The target is a ThiS family protein from Syntrophus.

Target sequence: MSIKLLLVDRLSHLTKGKTMFEVSGKTLGECLNALVNRAPGLKQTLFDKSGSQLQDNILVMVNKKDAGAEGLEKTLTDEDVIYVAMMSQH

Starting nanobody binder, numbered sequentially like the target: EVQLVESGGGLVQPGGSLRLSCAASGGTSSSYIRGWFRQAPGKEREFVAAIDLRNGATAYADSVKGRFTISADNSKNTAYLQMNSLKPEDTAVYYCAKGVQGGAGDWGQGTLVTVSS

Structure prediction before any mutation:
Amino acid sequence: MSIKLLLVDRLSHLTKGKTMFEVSGKTLGECLNALVNRAPGLKQTLFDKSGSQLQDNILVMVNKKDAGAEGLEKTLTDEDVIYVAMMSQH
Amino acid sequence: EVQLVESGGGLVQPGGSLRLSCAASGGTSSSYIRGWFRQAPGKEREFVAAIDLRNGATAYADSVKGRFTISADNSKNTAYLQMNSLKPEDTAVYYCAKGVQGGAGDWGQGTLVTVSS
């Protein structure tokens, strides 16, 4: 199962301008790990030193209107699109 | 669960401005992220902007930086998208969404923005 993942805002600068990835996973966390495996330069930007939590300024959204609070354990389907952005104040 | 309602779309000339609203009602939400997406005819839905209601942090798609501003009024449970210097390529149905590290639910009807002379 392949899920589209889009890097938005300044994150695409860390992937030499590549904005779209197709990743495998049953959960959001698995998809983000697959992204990092393909683009290792993103690891320290997206995850804390432990590798188990996202950095506080990283936004992840799925293309559903109301996601609830499932976080990284959220299950996904191949109709879902993941958006990853680095938030900034100003 | 909270309901999000988009409003403020309309017809404007190129170079014009509109402000979209995303009002929240009917409950509490575990998500402090509000986002805007848009879908133009024949194109895939794309991210436009997001704001974290807790600290005001924002993110924007490259195509709208410098022209669009997302903001929020927590006392009214409403997020806004101020769209300036509108171009014909901004024509789309605009959707607001909640997001945390898990994304949003099914899309609603949205609000139509048409930029045409």

All structures and outcomes here come from computational prediction, so real binding may differ.

Trial 1. Binder G102, in CDR3, only grazes target L28, G71 and K74. How does G to V at position 102 compare with the starting sequence in affinity?

Prediction: It outperforms it and becomes the parent sequence. V102 packs against target L28, V60, G71 and L72, probably filling a hydrophobic patch that glycine leaves empty. Binder Y60 also gains a backbone hydrogen bond with target D9.

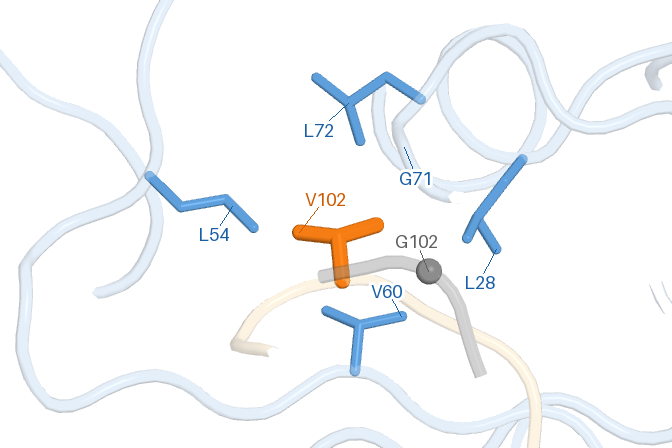
G to V at position 102 near target L28, V60, G71 and L72, with the old side chain gray, the new one orange and target residues blue. Here and below, any dashes link polar atoms that lie close in one sampled model; the text goes by what most predictions agree on, which may be fewer bonds.

Trial 2. Binder D52, in CDR2, brushes target M87, and binder G103 pairs backbones with target V60. Is D to F at position 52 with G to N at position 103 a downgrade?

Prediction: No, a lateral move, so the parent stays. F52 packs on target N57, L59 and M87. N103 keeps the pairing and reaches target G68 and K74. Losing the bond to target D9 may offset these gains.

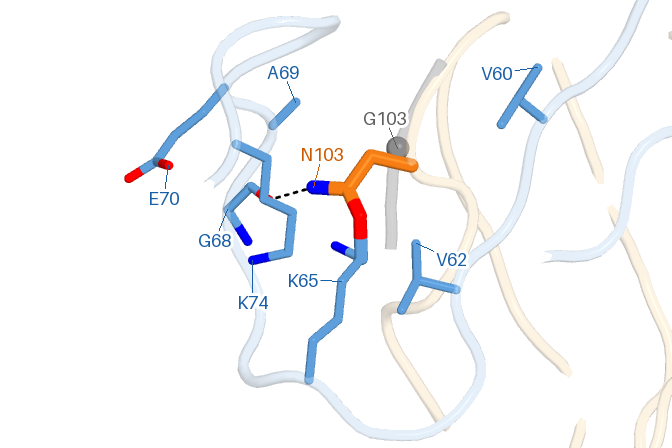
G to N at position 103, with target V60, G68 and K74.

Trial 3. Binder I33, in CDR1, rests on target L59, and binder T58, in CDR2, pairs backbones with target S88. True or false: I to V at position 33 with T to F at position 58 strengthens binding.

Prediction: False; binding gets much weaker, and the parent stays. Both contacts survive, and F58 adds packing on target S88 and H90, but binder F47, N55 and A57 lose contacts. Either the smaller valine or the bulky ring could be responsible.

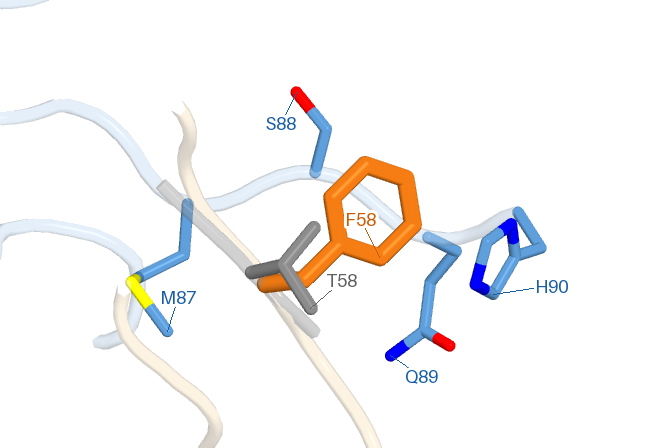
T to F at position 58, with target S88 and H90.

Trial 4. Binder T58 holds target S88 through its backbone. How does T to Q at position 58 alone compare with the parent sequence?

Prediction: It matches the parent closely and is not kept. Q58 makes the same bond, which evidently does not need threonine's side chain.

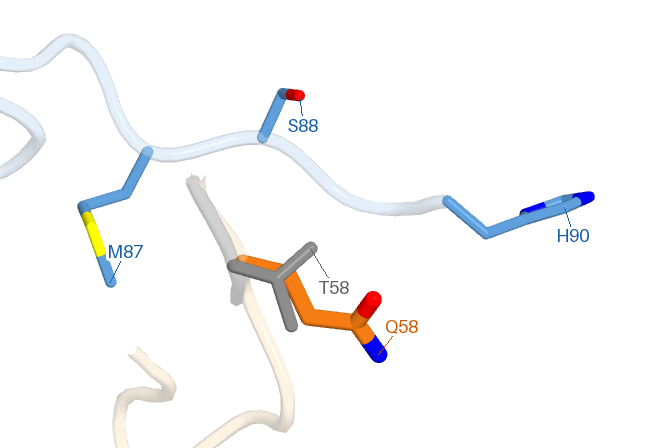
T to Q at position 58, with target M87, S88 and H90.

Trial 5. Binder A97, at the base of CDR3, has no consistent target contact. Is A to D at position 97 a downgrade?

Prediction: Yes, a large one, and it is dropped. D97 makes no steady contact either, but the pose shifts and binder Q101 loses its hold on target L54, Q55 and I58. A charge at this usually inward-facing position may disturb the loop's support.

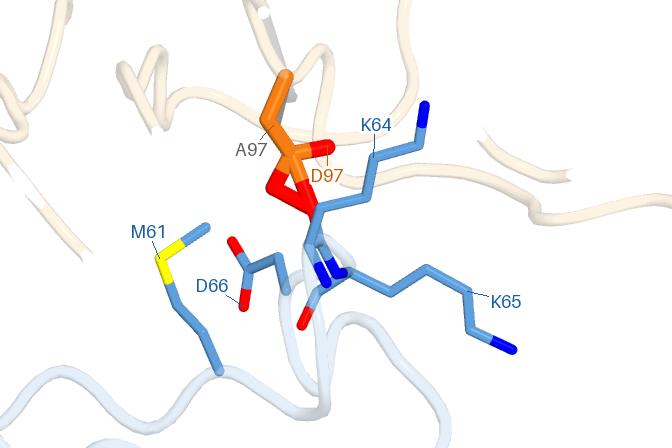
A to D at position 97, with target M61, K64, K65 and D66.

Trial 6. Binder A50, in CDR2, grazes target L59 and M87. Binder Q101 packs on target L54, hydrogen-bonds to the backbone of Q55 and I58, and pairs backbones with V60. True or false: A to L at position 50 with Q to M at position 101 strengthens binding.

Prediction: False; binding is far weaker, with no reliable pose, and the parent stays. Methionine cannot donate glutamine's side-chain hydrogen bonds, and leucine may crowd position 50.

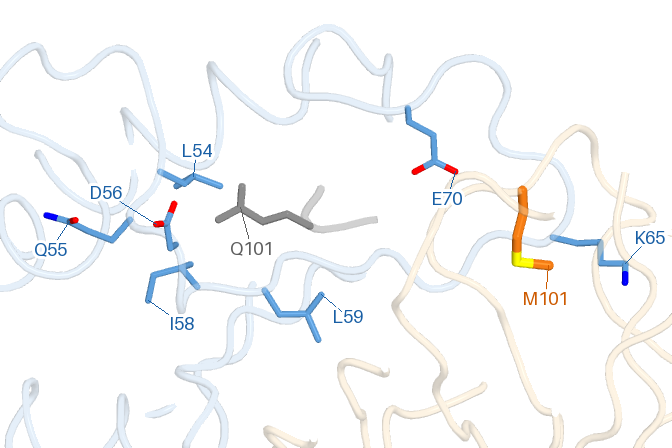
Q to M at position 101, overlaid on the parent's pose near target L54, Q55 and I58.

Trial 7. In CDR2, binder I51 barely reaches target M87, and binder N55 makes a backbone hydrogen bond to target Q89. How does I to V at position 51 with N to H at position 55 compare with the parent?

Prediction: It falls far short and is discarded. No trustworthy pose emerges, and the old contacts do not explain why.

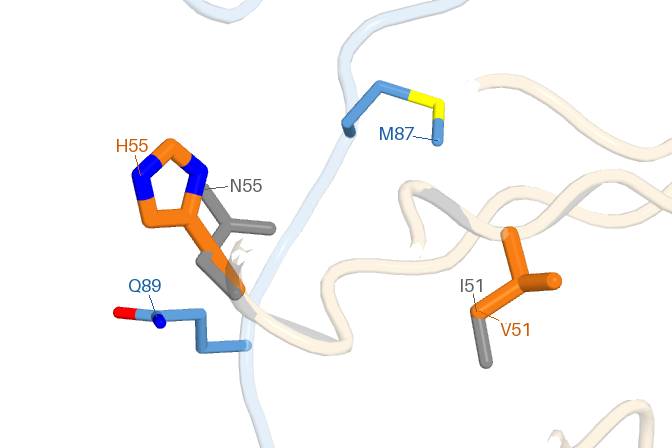
I to V at position 51 and N to H at position 55, overlaid on the parent's pose near target M87 and Q89.

Trial 8. Binder N55 bonds to target Q89, while binder Q101 holds target L54, Q55, I58 and V60. Is N to I at position 55 with Q to Y at position 101 a downgrade?

Prediction: Yes, a severe one, so the parent stays. I55 keeps its bond, but the pose shifts: Y101 moves to target V62, K65 and D66, and binder V102 leaves target V60 and G71. The ring probably fits glutamine's site poorly.

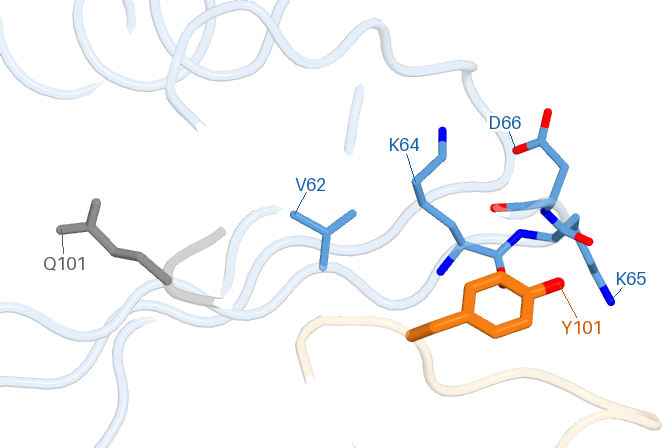
Q to Y at position 101, with target V62, K65 and D66.

Trial 9. Binder Q101 bonds to the target backbone at Q55, I58 and V60, and binder G105 skims target V62, K64 and K65. True or false: Q to K at position 101 with G to L at position 105 strengthens binding.

Prediction: False; binding is essentially unchanged, and the parent stays. K101 keeps the bonds to target Q55 and V60, suggesting that a flexible hydrogen-bond donor fits here. L105 packs on target M61 and pairs with V62, but the bonds to target I58 and D9 are lost.

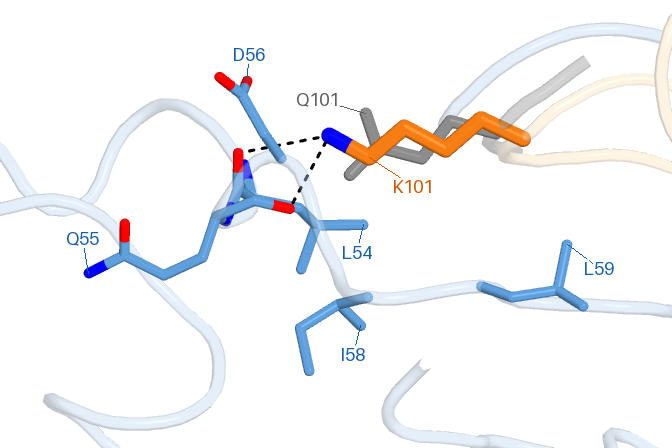
Q to K at position 101, with target Q55, D56 and I58.

Trial 10. Binder N55 bonds to target Q89, and binder V100, in CDR3, lightly touches target L59. How does N to Y at position 55 with V to Q at position 100 compare with the parent?

Prediction: It comes out about level and is not kept. Both contacts persist, so neither seems to depend on the original side chain.

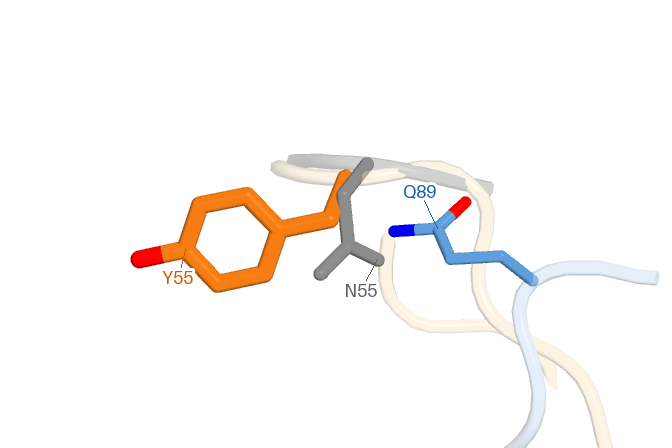
N to Y at position 55, with target Q89.

Trial 11. Binder Q101 holds target L54, Q55, I58 and V60, and binder V102 packs on target L28, V60, G71 and L72. Is Q to Y at position 101 with V to L at position 102 a downgrade?

Prediction: Yes, a steep one, and both are dropped. The new residues hardly touch the target, and binder G103 loses its pairing with target V60. Tyrosine is again suspect, though leucine may also overfill valine's site.

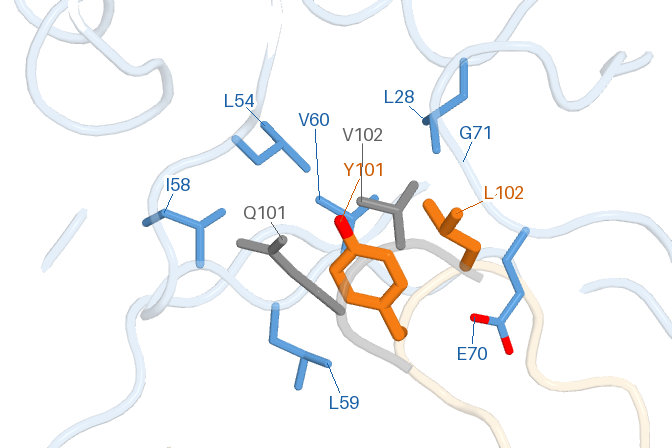
Q to Y at position 101 and V to L at position 102, with target L28, L54, V60 and G71.

Trial 12. Binder G56, in CDR2, grazes target S88, whose backbone pairs with binder T58. True or false: G to N at position 56 with T to I at position 58 strengthens binding.

Prediction: False; binding hardly changes, and the parent stays. I58 keeps the pairing and N56 only brushes target S88, Q89 and H90, so neither side chain appears to add much.

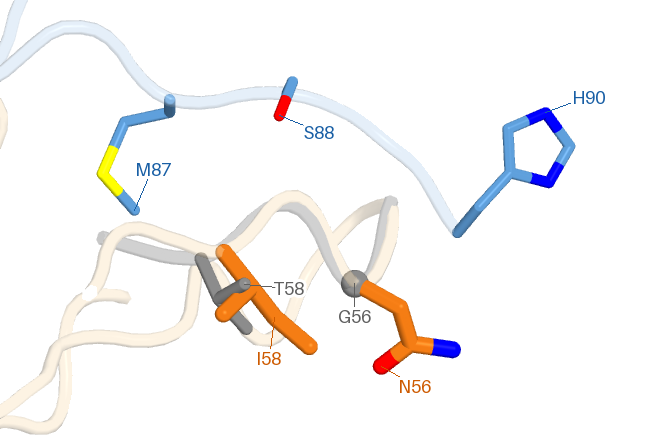
G to N at position 56 and T to I at position 58, with target S88 and H90.

Trial 13. Binder T58 pairs with target S88, and neighboring binder A59 packs on target D9. How does T to N at position 58 with A to P at position 59 compare with the parent?

Prediction: It falls well short, lacks a dependable pose and is discarded. Proline may distort the strand that pairs with target S88, though asparagine could contribute.

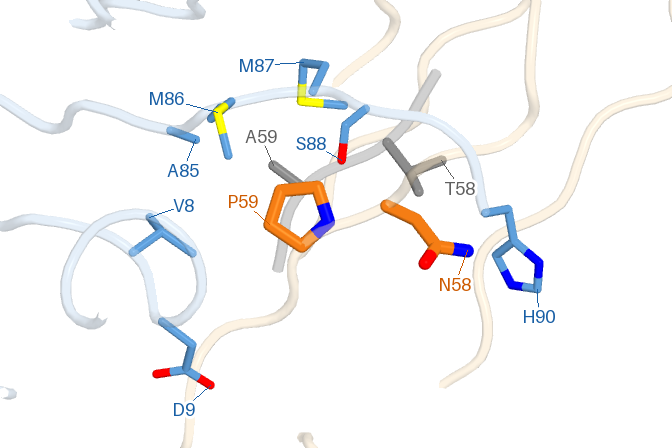
T to N at position 58 and A to P at position 59, overlaid on the parent's pose near target D9, M87 and S88.

Trial 14. Binder A50 sits lightly against target L59 and M87, and binder T58 pairs with target S88. Is A to L at position 50 with T to H at position 58 a downgrade?

Prediction: Yes, a large one, with no convincing pose, so the parent stays. Both variants with leucine at 50 fare badly, hinting at limited room, but neither isolates it.

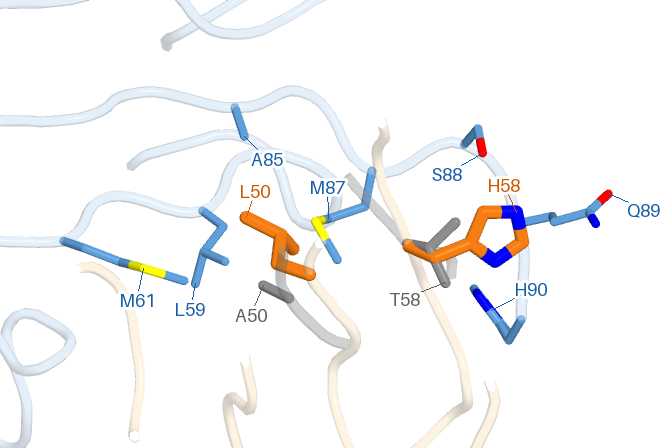
A to L at position 50 and T to H at position 58, overlaid on the parent's pose near target L59, M87 and S88.

Trial 15. Binder G56 skims target S88, and binder D106, in CDR3, skims target K65. True or false: G to R at position 56 with D to Q at position 106 strengthens binding.

Prediction: False; binding stays about the same, and neither is kept. R56 still only grazes the target and Q106 has no steady contact, so both seem peripheral in this pose.

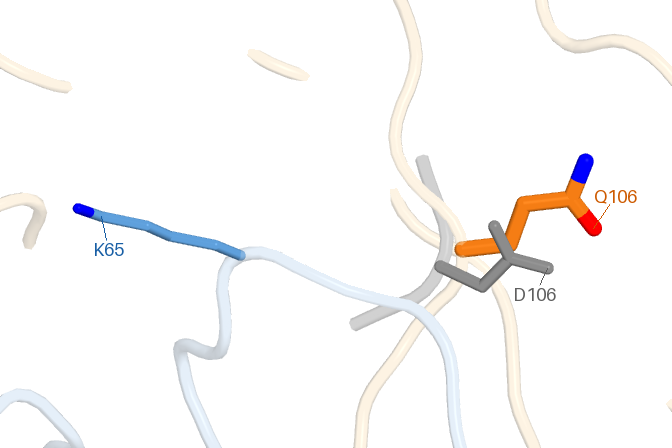
D to Q at position 106, with target K65.

Trial 16. Binder V100 brushes target L59, and binder Q101 holds target L54, Q55, I58 and V60. How does V to E at position 100 with Q to R at position 101 compare with the parent?

Prediction: It outperforms it and becomes the new parent sequence. R101 keeps all three hydrogen-bond partners and packs on target D56 and I58, while E100 merely grazes target E70. Binder A104 gains backbone bonds with target V60 and V62. Arginine's long, donor-rich side chain plausibly suits the target's backbone carbonyls, though the mutations are not tested apart.

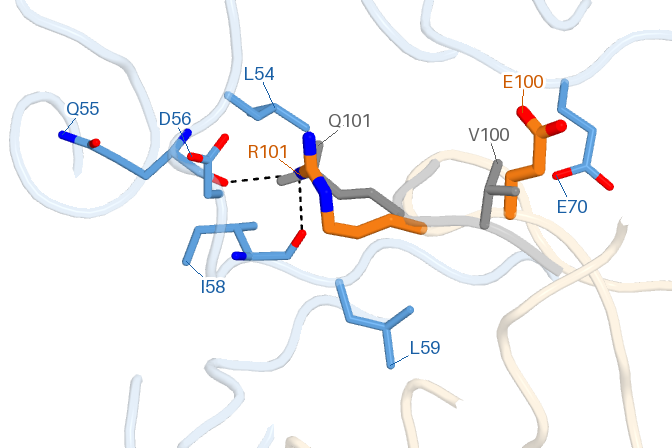
V to E at position 100 and Q to R at position 101, with target Q55, D56, I58 and E70.

Trial 17. Binder D52 grazes target M87, and binder G105 grazes target V62, K64, K65 and D66. Is D to R at position 52 with G to P at position 105 a downgrade?

Prediction: No, essentially a lateral move, so the parent stays. R52 forms a salt bridge with target D56, and P105 packs on target M61. Binder A104 loses its bond with target V60 and its packing on M61, perhaps canceling the gains.

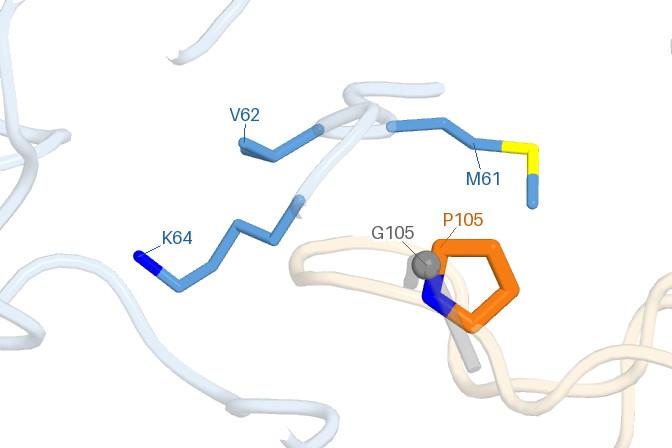
G to P at position 105, with target M61, V62 and K64.

Trial 18. Binder A104 packs on target M61 and pairs backbones with V60 and V62, while binder G105 only skims the target nearby. True or false: A to G at position 104 with G to A at position 105 strengthens binding.

Prediction: True, binding improves, and both are kept. A105 takes over the packing on target M61 and pairs backbones with V62 and K65, while G104 bonds to target E70. Binder G103 gains a backbone bond with target V62, and binder D106 a salt bridge with target K65. Moving the flexible glycine probably lets the loop fit the target strand better.

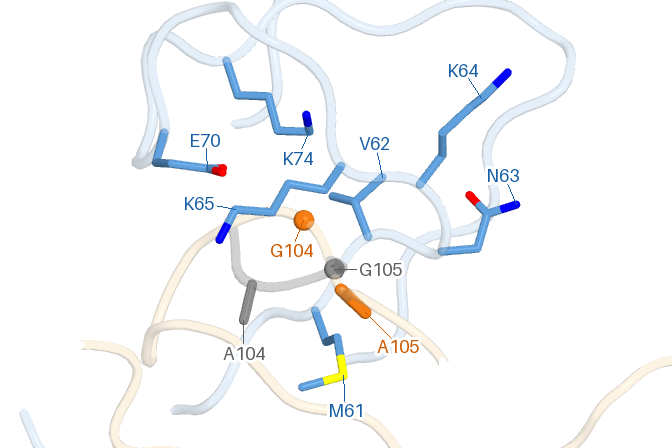
A to G at position 104 and G to A at position 105, with target M61, V62, K65 and E70.

The best design carries E100, R101, V102, G104 and A105, and is predicted to bind far better than the starting nanobody.

Final sequence: EVQLVESGGGLVQPGGSLRLSCAASGGTSSSYIRGWFRQAPGKEREFVAAIDLRNGATAYADSVKGRFTISADNSKNTAYLQMNSLKPEDTAVYYCAKGERVGGADWGQGTLVTVSS

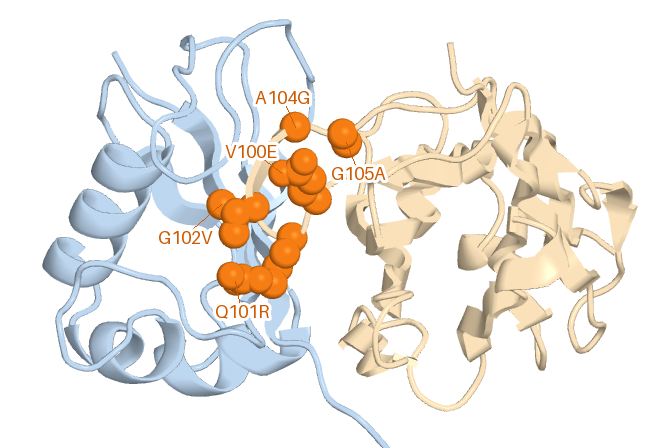
The final complex, with the target pale blue, the binder pale orange and the side chains that differ from the start as orange spheres.

The predictions favor a CDR3 that hydrogen-bonds along the target strand from I58 to V62. Binder position 101 suits a long donor, such as arginine, aimed at the backbone of target Q55 and I58. Position 102 suits a compact hydrophobic residue, with valine ending up against target L54 and G71. Glycines at 103 and 104 followed by alanine at 105 allow close backbone pairing, and an acid at 106 meets target K65.

Around this loop, the modelled interface uses hydrophobic binder I33, F37 and F47 against target L59, M61, Y83 and V8, and small A50 and A59 against target M87. Binder E44 and K65 form salt bridges with target K4 and D9. Binder positions 55 and 58 hold target Q89 and S88 through backbone bonds and accept some substitutions.

The predictions argue against aspartate at binder position 97. Less certainly, since these mutations come in pairs, they disfavor tyrosine or methionine at 101, leucine at 50 or 102, proline at 59 and a ring at 58. Extra contacts bring no predicted benefit in several variants that give up existing backbone bonds.